The target was the toxin HicA from Coriobacteriia.

Target sequence: MPLIYRSAVKLIRARGGVFTGHDREHDEFTMPWGDRVMVPRHRGDLSSGVEQDIRRKVQGTRREGG

Starting antibody Fv, numbered sequentially along its heavy (H:) and light (L:) chains: VH: EVQLVESGGGLVQPGRSLRLSCTTSGFTSSTSVTSWFRQAPGKGLEWVGFIVSDGEYVTAEYAAFVKGRFTISRDDSRSIAYLQMTSLKPEDTAVYYCSRADPKEPYFKYWGQGTLVTVSS VL: DILMTQTPLSLSVTPGQPASISCKSSQSLLRSSGKSSLYWYLQKPGQSPQLLIYEASNRLSGVPERFSGSGSGTDFTLKIRRVEAEDVGVYYCMQSVQLPATFGQGTKVEIK

Predicted complex (target, then binder):
Amino acid sequence: MPLIYRSAVKLIRARGGVFTGHDREHDEFTMPWGDRVMVPRHRGDLSSGVEQDIRRKVQGTRREGG
Amino acid sequence: EVQLVESGGGLVQPGRSLRLSCTTSGFTSSTSVTSWFRQAPGKGLEWVGFIVSDGEYVTAEYAAFVKGRFTISRDDSRSIAYLQMTSLKPEDTAVYYCSRADPKEPYFKYWGQGTLVTVSS
Amino acid sequence: DILMTQTPLSLSVTPGQPASISCKSSQSLLRSSGKSSLYWYLQKPGQSPQLLIYEASNRLSGVPERFSGSGSGTDFTLKIRRVEAEDVGVYYCMQSVQLPATFGQGTKVEIK
């Protein structure tokens, strides 16, 4: 299922990520382990590449660990 | 200046409960991460859990060995975080530290002085 | 859980001489950003831990320049160029690339 902005933010917040700023096109979230996650600000589906990057970053490694 | 003070430690019998407090000052962000760590006498450091709030949602996660027995909560109006411990075991004997971080700063920078919990008959 | 292994566990150093502490992790500590989520702490006698190095190599403001961190992935080193009396205590590495955060066993540094 494609990921939209609100769902991406929900995944981030479920792992304790918090909003820490923005640039012109993205909102920045910081995970409790320090990783930065950039989420595009636009309506509609995130690209599969962006979605995959966000899902990887909320786990804290390139591969699921632990 | 950021300061953290743990309190509430003491001697308790196995199976009893105890609530630790972490009072903070000098933080202005509600999005700070508060972590609890512990150190058994003469041993190394061990992560217990954390709590973080973004002003709307509160998220807490715990180490497997204490999940179900310990609960972390916070009262932002008083700048206090709590570690509620139940069903205490002798292996829970340790100095308990709180640590707090603003997400925009290096994590785990600020630590309190610790409060000792002794679980013994 | 990621196992963190420190060597040596104890180190006696003549004042003014260098010291080197190794920390190895059982899994990579690289985050997606390319930074390693590795922290170095000093716990001086009777005190709480104090942060020295974050993200493997970044010295916290106020930490003397004689401390340096290096390494990436699974192998990390803390170096003290010229050990001083105030550097005695137990040094810990910690990872926070994933939960639970885990620490090495500690390296006790003493002056001889």
């Amino acid at each position: 299922m494609p990921l939209i902005y609100r769902s991406a933010v929900k995944l981030i917040r479920a792992r304790g990520g918090v909003f820490t700023g923005h640039d012109r096109e993205h909102d920045e979230f910081t995970m409790p382990w320090g990783d930065r996650v950039m989420v595009p600000r636009h309506r509609g589906d995130l690209s599969s590449g962006v979605e995959q990057d966000i899902r990887r970053k909320v786990q804290g490694t390139r591969r699921e660990g632990g | 200046e950021v300061q953290l003070v743990e309190s509430g430690g003491g001697l308790v019998q196995p199976g009893r409960s105890l609530r630790l407090s972490c009072t903070t000052s000098g933080f202005t962000s509600s999005t700070s991460v508060t972590s609890w760590f512990r150190q058994a006498p003469g041993k190394g450091l061990e992560w217990v859990g954390f709590i973080v709030s973004d002003g709307e949602y509160v998220t807490a996660e715990y180490a497997a060995f204490v999940k179900g027995r310990f609960t972390i909560s916070r009262d932002d109006s008083r700048s206090i975080a709590y570690l509620q411990m139940t069903s205490l075991k002798p292996e829970d004997t340790a100095v308990y530290y709180c640590s707090r971080a603003d997400p925009k700063e290096p994590y785990f920078k600020y630590w309190g002085q610790g409060t000792l919990v002794t679980v013994s008959s | 859980d990621i196992l963190m292994t420190q060597t040596p566990l104890s180190l006696s150093v003549t004042p003014g001489q260098p010291a080197s502490i190794s920390c190895k992790s059982s899994q990579s500590l690289l985050r997606s950003s390319g930074k390693s989520s590795l922290y170095w702490y000093l716990q001086k006698p009777g005190q709480s831990p104090q942060l020295l190095i974050y993200e493997a190599s970044n010295r916290l403001s106020g930490v003397p320049e004689r401390f340096s961190g290096s390494g990436s992935g699974t192998d990390f080193t803390l170096k003290i160029r010229r050990v001083e009396a105030e550097d005695v205590g137990v040094y810990y590495c910690m990872q926070s690339v994933q939960l639970p955060a885990t620490f090495g066993q500690g390296t006790k540094v003493e002056i001889k």

All structures and binding changes here were computed predictions, and none was measured.

We began with H:Y57I in CDR-H2 and L:S96M in CDR-L3. The old residues had no contacts we could trust, since the starting design lacked a reliable pose. The pair was expected to help and became the incumbent, our best design so far. H:Ile57 packed on target Arg13 and L:Met96 on target Trp33. Either nonpolar contact could have helped anchor the antibody.

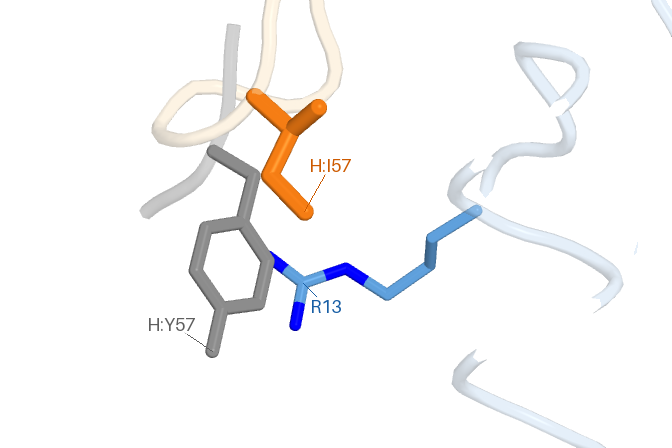
H:Y57I beside target Arg13, with the old side chain gray, the new one orange and the target blue. These views use one predicted model apiece and draw its polar contacts as dashes; the text goes by what most predictions agree on, which may be fewer bonds.

Round two tried H:F50Y and H:T59D in CDR-H2, where H:Phe50 rested on target Pro32 and H:Thr59 on target Arg15 and Gly16. This was expected to hurt badly. No dependable pose remained. Perhaps the added hydroxyl or carboxylate was costly to bury.

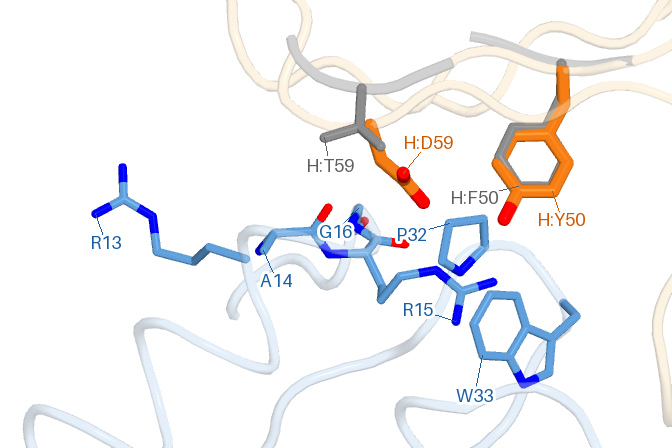
H:T59D and H:F50Y laid onto the earlier pose, near target Arg15, Gly16 and Pro32.

Next came L:L99M in CDR-L3. The leucine packed on target Trp33 and made a backbone hydrogen bond with target Gly60. The edit was expected to help, and we kept it. Methionine held onto Trp33 without the hydrogen bond, so the contacts did not explain the gain.

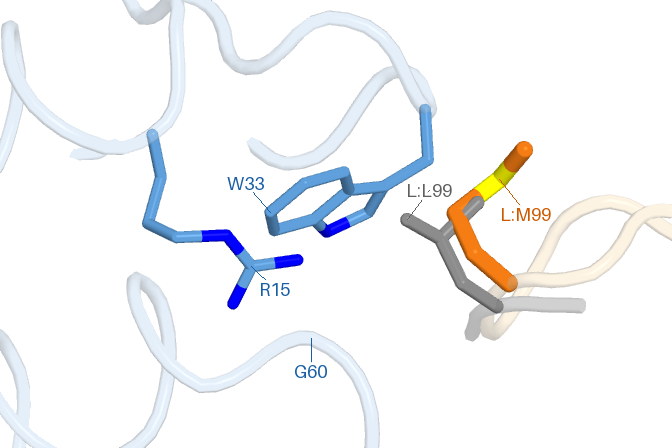
L:L99M with target Arg15, Trp33 and Gly60.

Round four combined H:I57Y with L:V97T in CDR-L3. The isoleucine lay against target Arg13, and the valine grazed target Trp33. We got a variant in which the edits were expected to hurt greatly. Tyrosine still packed on Arg13 and threonine brushed target Trp33 and Thr61, but H:Val33 lost target Pro32 and H:Glu56 lost Arg13. The larger ring may have unsettled its neighbors, though the threonine could have contributed.

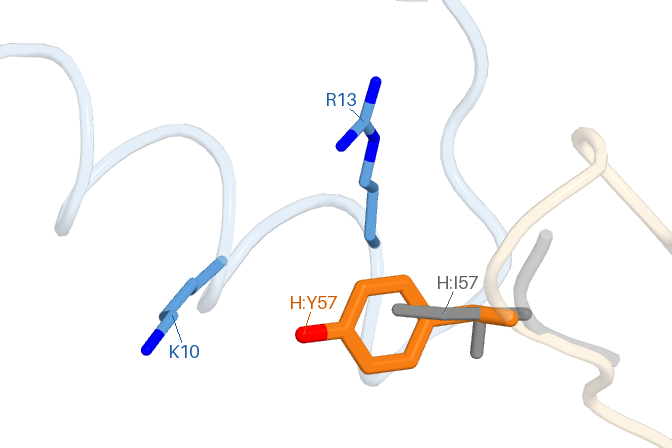
H:I57Y near target Lys10 and Arg13.

In round five we had H:V52Y in CDR-H2 and L:R31D in CDR-L1. The valine sat on target Gly16, while the arginine hydrogen-bonded to the backbone of target Trp33 and packed on Gly34. Together they were expected to hurt severely. The pose became uncertain, possibly through crowding at H:52, charge reversal at L:31, or both.

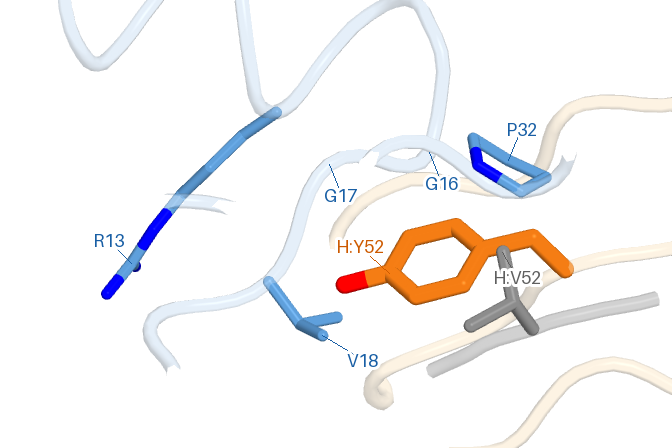
H:V52Y among target Arg13, Gly16, Val18 and Pro32.

Round six brought H:T59H, H:A101F in CDR-H3, and L:V97Y. The threonine hydrogen-bonded to the backbone of target Arg13 and packed on Arg15 and Gly16. The alanine had no steady contact, and the valine only skimmed target Trp33. The trio was expected to help, and all were carried forward.

Histidine kept the packing and bonded to the backbone of target Ala14 instead. The new phenylalanine and tyrosine just reached target Pro32 and Trp33, respectively. H:Val52, H:Ile57 and H:Pro103 gained packing on target Pro32, Gly16 and Thr30, although H:Glu56 and L:Arg31 lost some. A snugger heavy-chain fit was plausible, but no single edit could claim it.

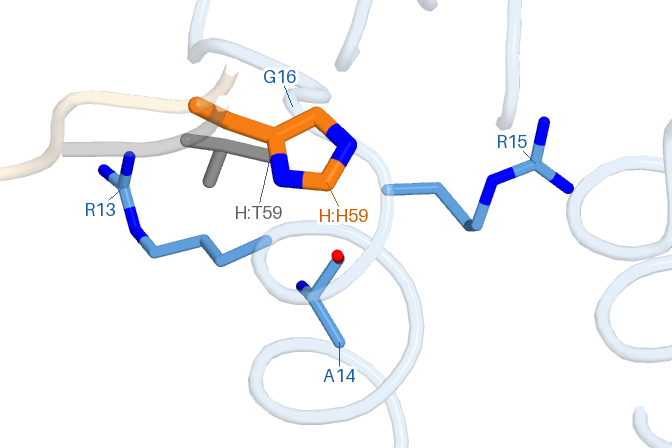
H:T59H alongside target Arg13, Ala14, Arg15 and Gly16.

Round seven was L:M99L, replacing the methionine on target Trp33. It was expected to make little difference, so the incumbent stayed. Leucine packed on the same tryptophan, suggesting that either side chain now served.

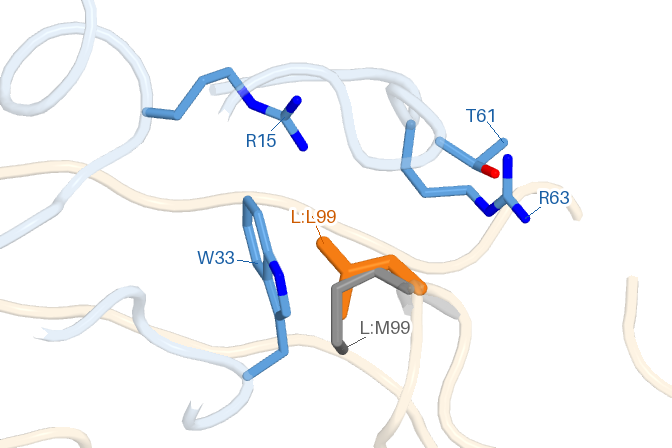
L:M99L with target Arg15, Trp33, Thr61 and Arg63.

Then came H:I57M and L:M96L. The isoleucine covered target Arg13 and Gly16, and the methionine met target Trp33. These edits were expected neither to help nor to hurt, and were not kept. Those contacts all persisted, so both sites appeared to accept similar nonpolar side chains.

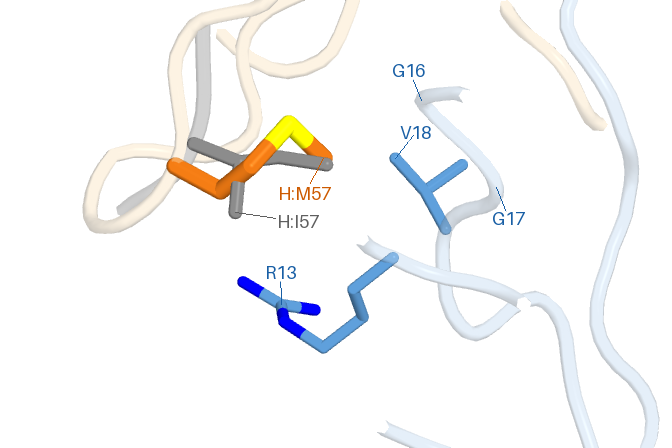
H:I57M near target Arg13, Gly16, Gly17 and Val18.

Round nine paired L:M99L with L:A101P, both in CDR-L3. The methionine packed on target Trp33, while the alanine had no stable partner. This combination was expected to help and became the incumbent.

L:Leu99 packed on target Trp33 and Arg62 and regained its backbone bond to Gly60. H:Trp47, L:Pro100 and the backbone of H:Tyr62 also engaged Arg62, while H:His59 lost its bond to target Ala14. Since L:M99L alone had been neutral, the proline probably mattered. It made no steady contact itself, but may have stiffened the loop in a useful shape.

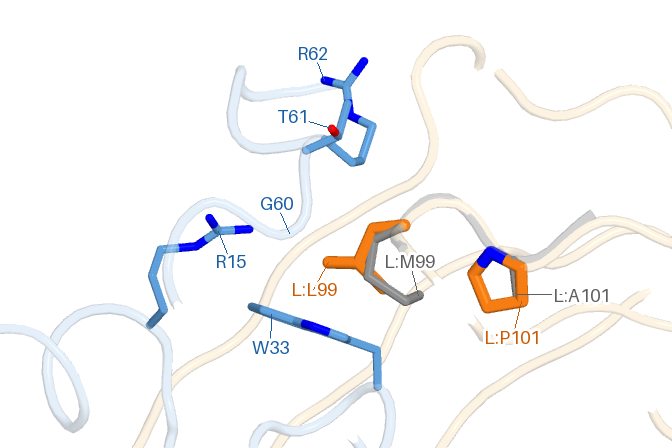
L:M99L and L:A101P with target Trp33, Gly60, Thr61 and Arg62.

Round ten tried H:P106R in CDR-H3 and L:R31K. The proline lay on target Thr30, Gly34 and Arg36. The arginine bonded to the backbone of target Trp33 and now packed on and formed a salt bridge with Asp35. The edits were expected to hurt a great deal. The pose shifted, H:Arg106 sat close to target Arg36, and the backbones of H:Pro103 and H:Lys104 lost their bonds to that residue. L:Lys31 merely grazed target Gly34 and Asp35. Charge repulsion and the loss of arginine's bonds were both plausible causes.

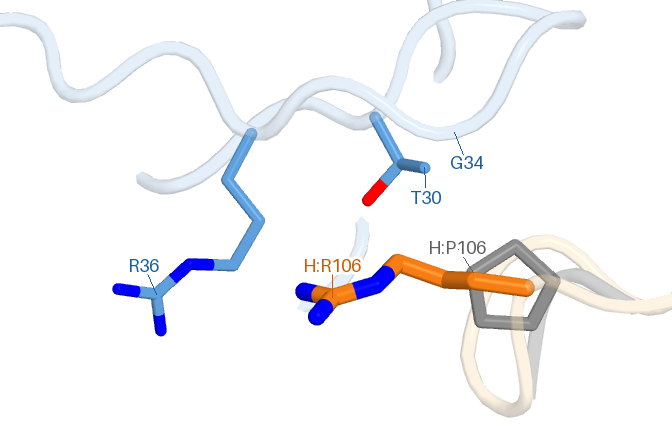
H:P106R against target Thr30, Gly34 and Arg36.

Round eleven involved H:V33I in CDR-H1 and H:D54Q in CDR-H2. The valine touched target Pro32, and the aspartate formed a salt bridge with target Arg13 and packed on Val18. Binding was expected to stay about level, and the incumbent held. Isoleucine kept Pro32. Glutamine kept Val18 and hydrogen-bonded to Arg13 and the backbone of target Phe19, perhaps making up for the lost charge.

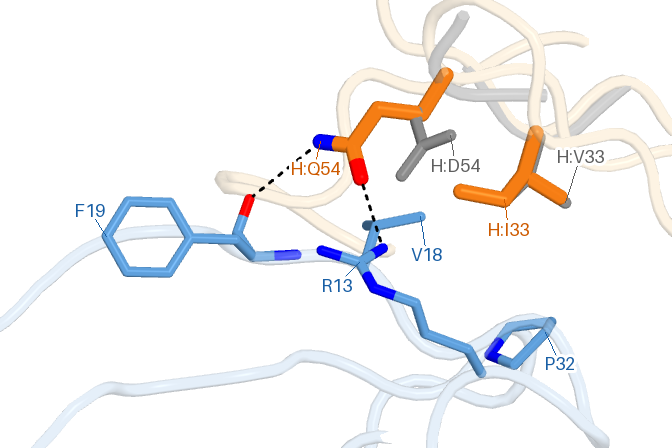
H:D54Q and H:V33I with target Arg13, Val18, Phe19 and Pro32.

We moved to H:T31R in CDR-H1 and L:R31N. The threonine packed on target Val18, and the arginine held target Asp35 and the Trp33 backbone. This pair was expected to hurt. H:Arg31 kept Val18 and added a bond to the backbone of target Phe19, but L:Asn31 scarcely reached Asp35, and contacts with target Arg62 fell away. The short, neutral asparagine seemed the likelier cause, though it was not tried alone.

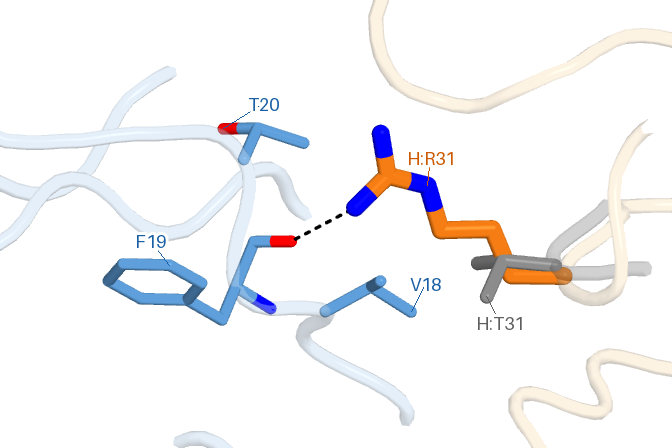
H:T31R beside target Val18, Phe19 and Thr20.

Round thirteen made one edit, H:I57D, at the isoleucine covering target Arg13 and Gly16. It was expected to hurt sharply. Aspartate formed a salt bridge with Arg13, yet the pose moved and contacts with target Val18 and Arg62 were lost. H:Asp54 and H:Glu56 already paired with Arg13 in the incumbent, so another acid probably offered less than the packing it replaced.

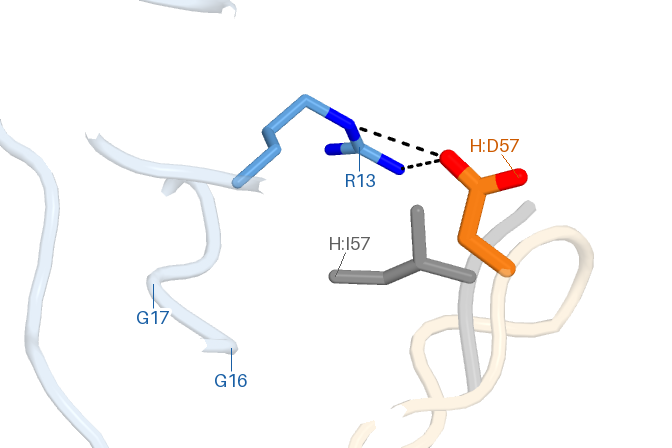
H:I57D near target Arg13, Gly16 and Gly17.

Round fourteen combined H:I57Y, L:R31H and L:M96S. The old residues contacted target Arg13 and Gly16, target Trp33 and Asp35, and target Trp33, respectively. The set was expected to hurt heavily. In a shifted pose, tyrosine bonded to the Arg13 backbone, histidine hydrogen-bonded to Asp35 without a salt bridge, and serine barely reached Trp33. A new salt bridge between L:Glu55 and target Arg36 apparently could not offset the packing lost at these sites and at target Val18 and Arg62.

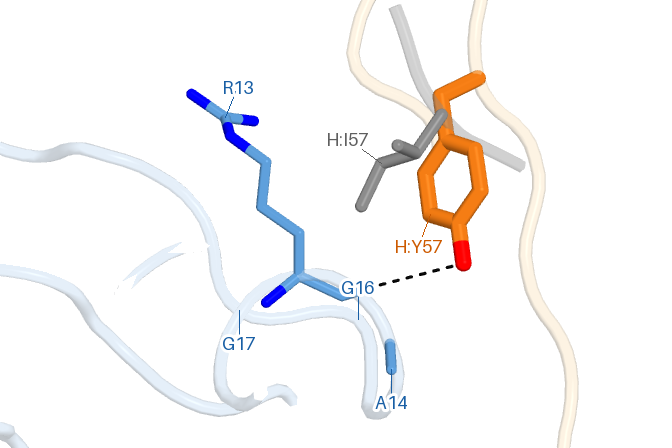
H:I57Y with target Arg13, Ala14, Gly16 and Gly17.

Round fifteen took H:V52Y alone, where the valine now touched both target Gly16 and Pro32. The expectation was that it would hurt badly. No credible pose survived, suggesting that the space was too tight for tyrosine. This edit could therefore have accounted for round five by itself.

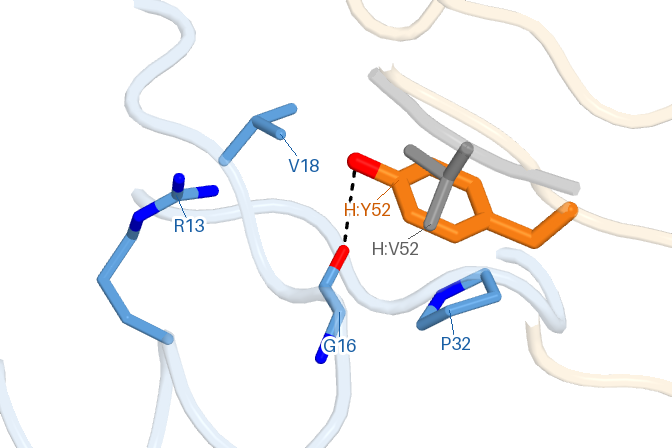
H:V52Y amid target Arg13, Gly16, Val18 and Pro32.

Round sixteen brought H:F50Q, H:D54T and H:P103N. The phenylalanine packed on target Pro32, and the aspartate met target Arg13 and Val18. The CDR-H3 proline packed on target Val18 and Thr30, with its backbone bonded to Arg36. These edits were expected to hurt greatly. The antibody had no reliable placement, perhaps because nonpolar packing and loop rigidity were surrendered together.

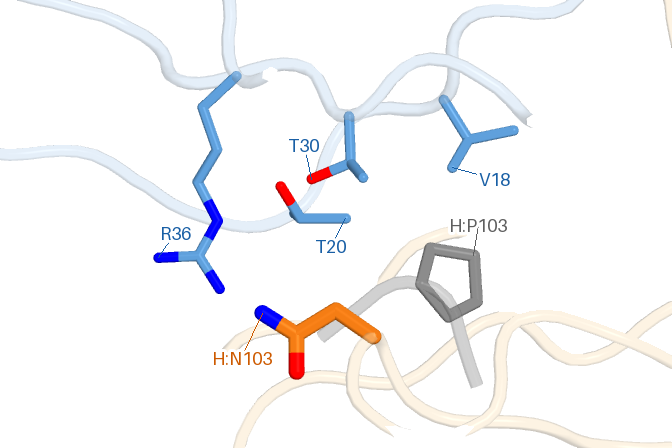
H:P103N near target Val18, Thr20, Thr30 and Arg36.

In round seventeen, L:R31I replaced the arginine holding target Trp33 and Asp35, and L:Q98T replaced a CDR-L3 glutamine that brushed target Trp33, Gly60 and Thr61. The pair was expected to hurt severely. The pose could no longer be trusted. Isoleucine could supply neither of arginine's polar bonds, making it the stronger suspect.

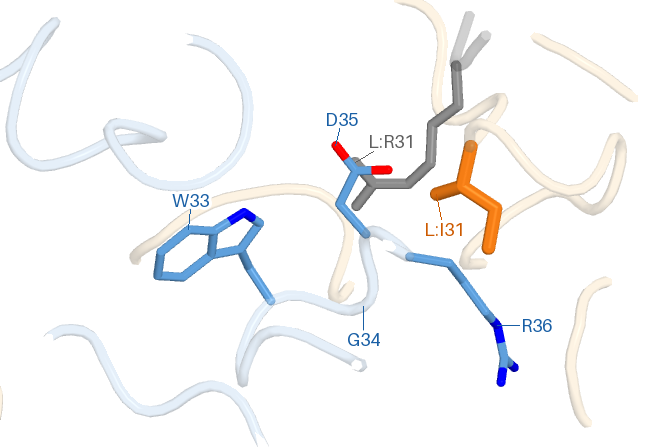
L:R31I with target Trp33, Gly34, Asp35 and Arg36.

Round eighteen tried H:I57E and L:S32Q in CDR-L1. The isoleucine packed on target Arg13 and Gly16, and the serine hydrogen-bonded to target Lys57. The edits were expected to hurt by a wide margin. The antibody adopted a different pose, with glutamate paired to Arg13 and glutamine resting on target Arg56. As with aspartate, a salt bridge seemed a poor trade for packing, although the glutamine may have shared the blame.

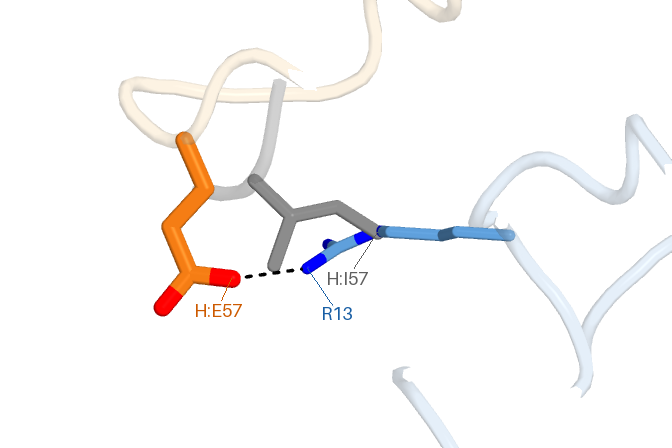
H:I57E beside target Arg13, with the old binder laid onto the new pose.

The best design overall came from round nine and carried H:Y57I, H:T59H, H:A101F, L:S96M, L:V97Y and L:A101P. It had a confidently modelled interface and was expected to bind far better than the start.

Its sequence was: VH: EVQLVESGGGLVQPGRSLRLSCTTSGFTSSTSVTSWFRQAPGKGLEWVGFIVSDGEIVHAEYAAFVKGRFTISRDDSRSIAYLQMTSLKPEDTAVYYCSRFDPKEPYFKYWGQGTLVTVSS VL: DILMTQTPLSLSVTPGQPASISCKSSQSLLRSSGKSSLYWYLQKPGQSPQLLIYEASNRLSGVPERFSGSGSGTDFTLKIRRVEAEDVGVYYCMQMYQLPPTFGQGTKVEIK

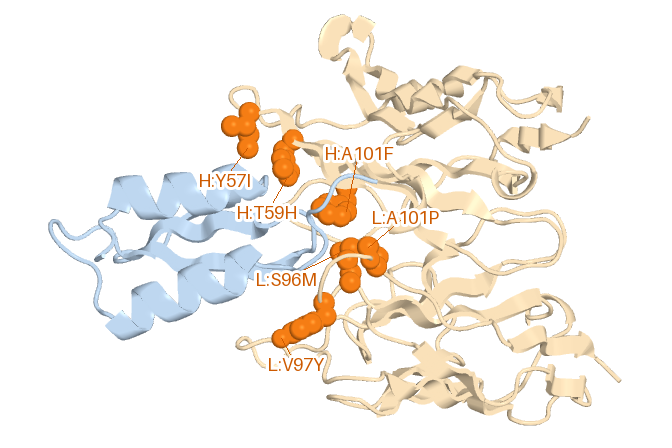
The whole final complex, with the target pale blue, the binder pale orange and side chains that differ from the start as orange spheres.

So what did this target want? Around target Arg13, Gly16 and Pro32, the predictions favored close nonpolar packing, with isoleucine or methionine at H:57, a small valine at H:52 and phenylalanine at H:50. Histidine suited H:59. Acids at H:54, H:56 and H:61 paired with target Arg13 and Arg15, though glutamine could apparently serve at H:54. Prolines at H:103 and H:106 lay against the target's strands, where the CDR-H3 backbone bonded to target Arg36.

On the light chain, the predictions favored methionine or leucine at L:96 and L:99 against target Trp33, and proline at L:101, which seemed to help bring target Arg62 into the interface. They also favored arginine at L:31 for target Asp35 and the Trp33 backbone. Every variant that replaced it fared worse, though each carried other edits too.

The clearest things to avoid were tyrosine at H:52 and aspartate at H:57. Evidence from combined edits also argued against tyrosine or glutamate at H:57, more polar residues at H:50, and a positive charge at H:106. Even on this arginine-rich surface, the predictions favored keeping snug packing over trading it for another salt bridge.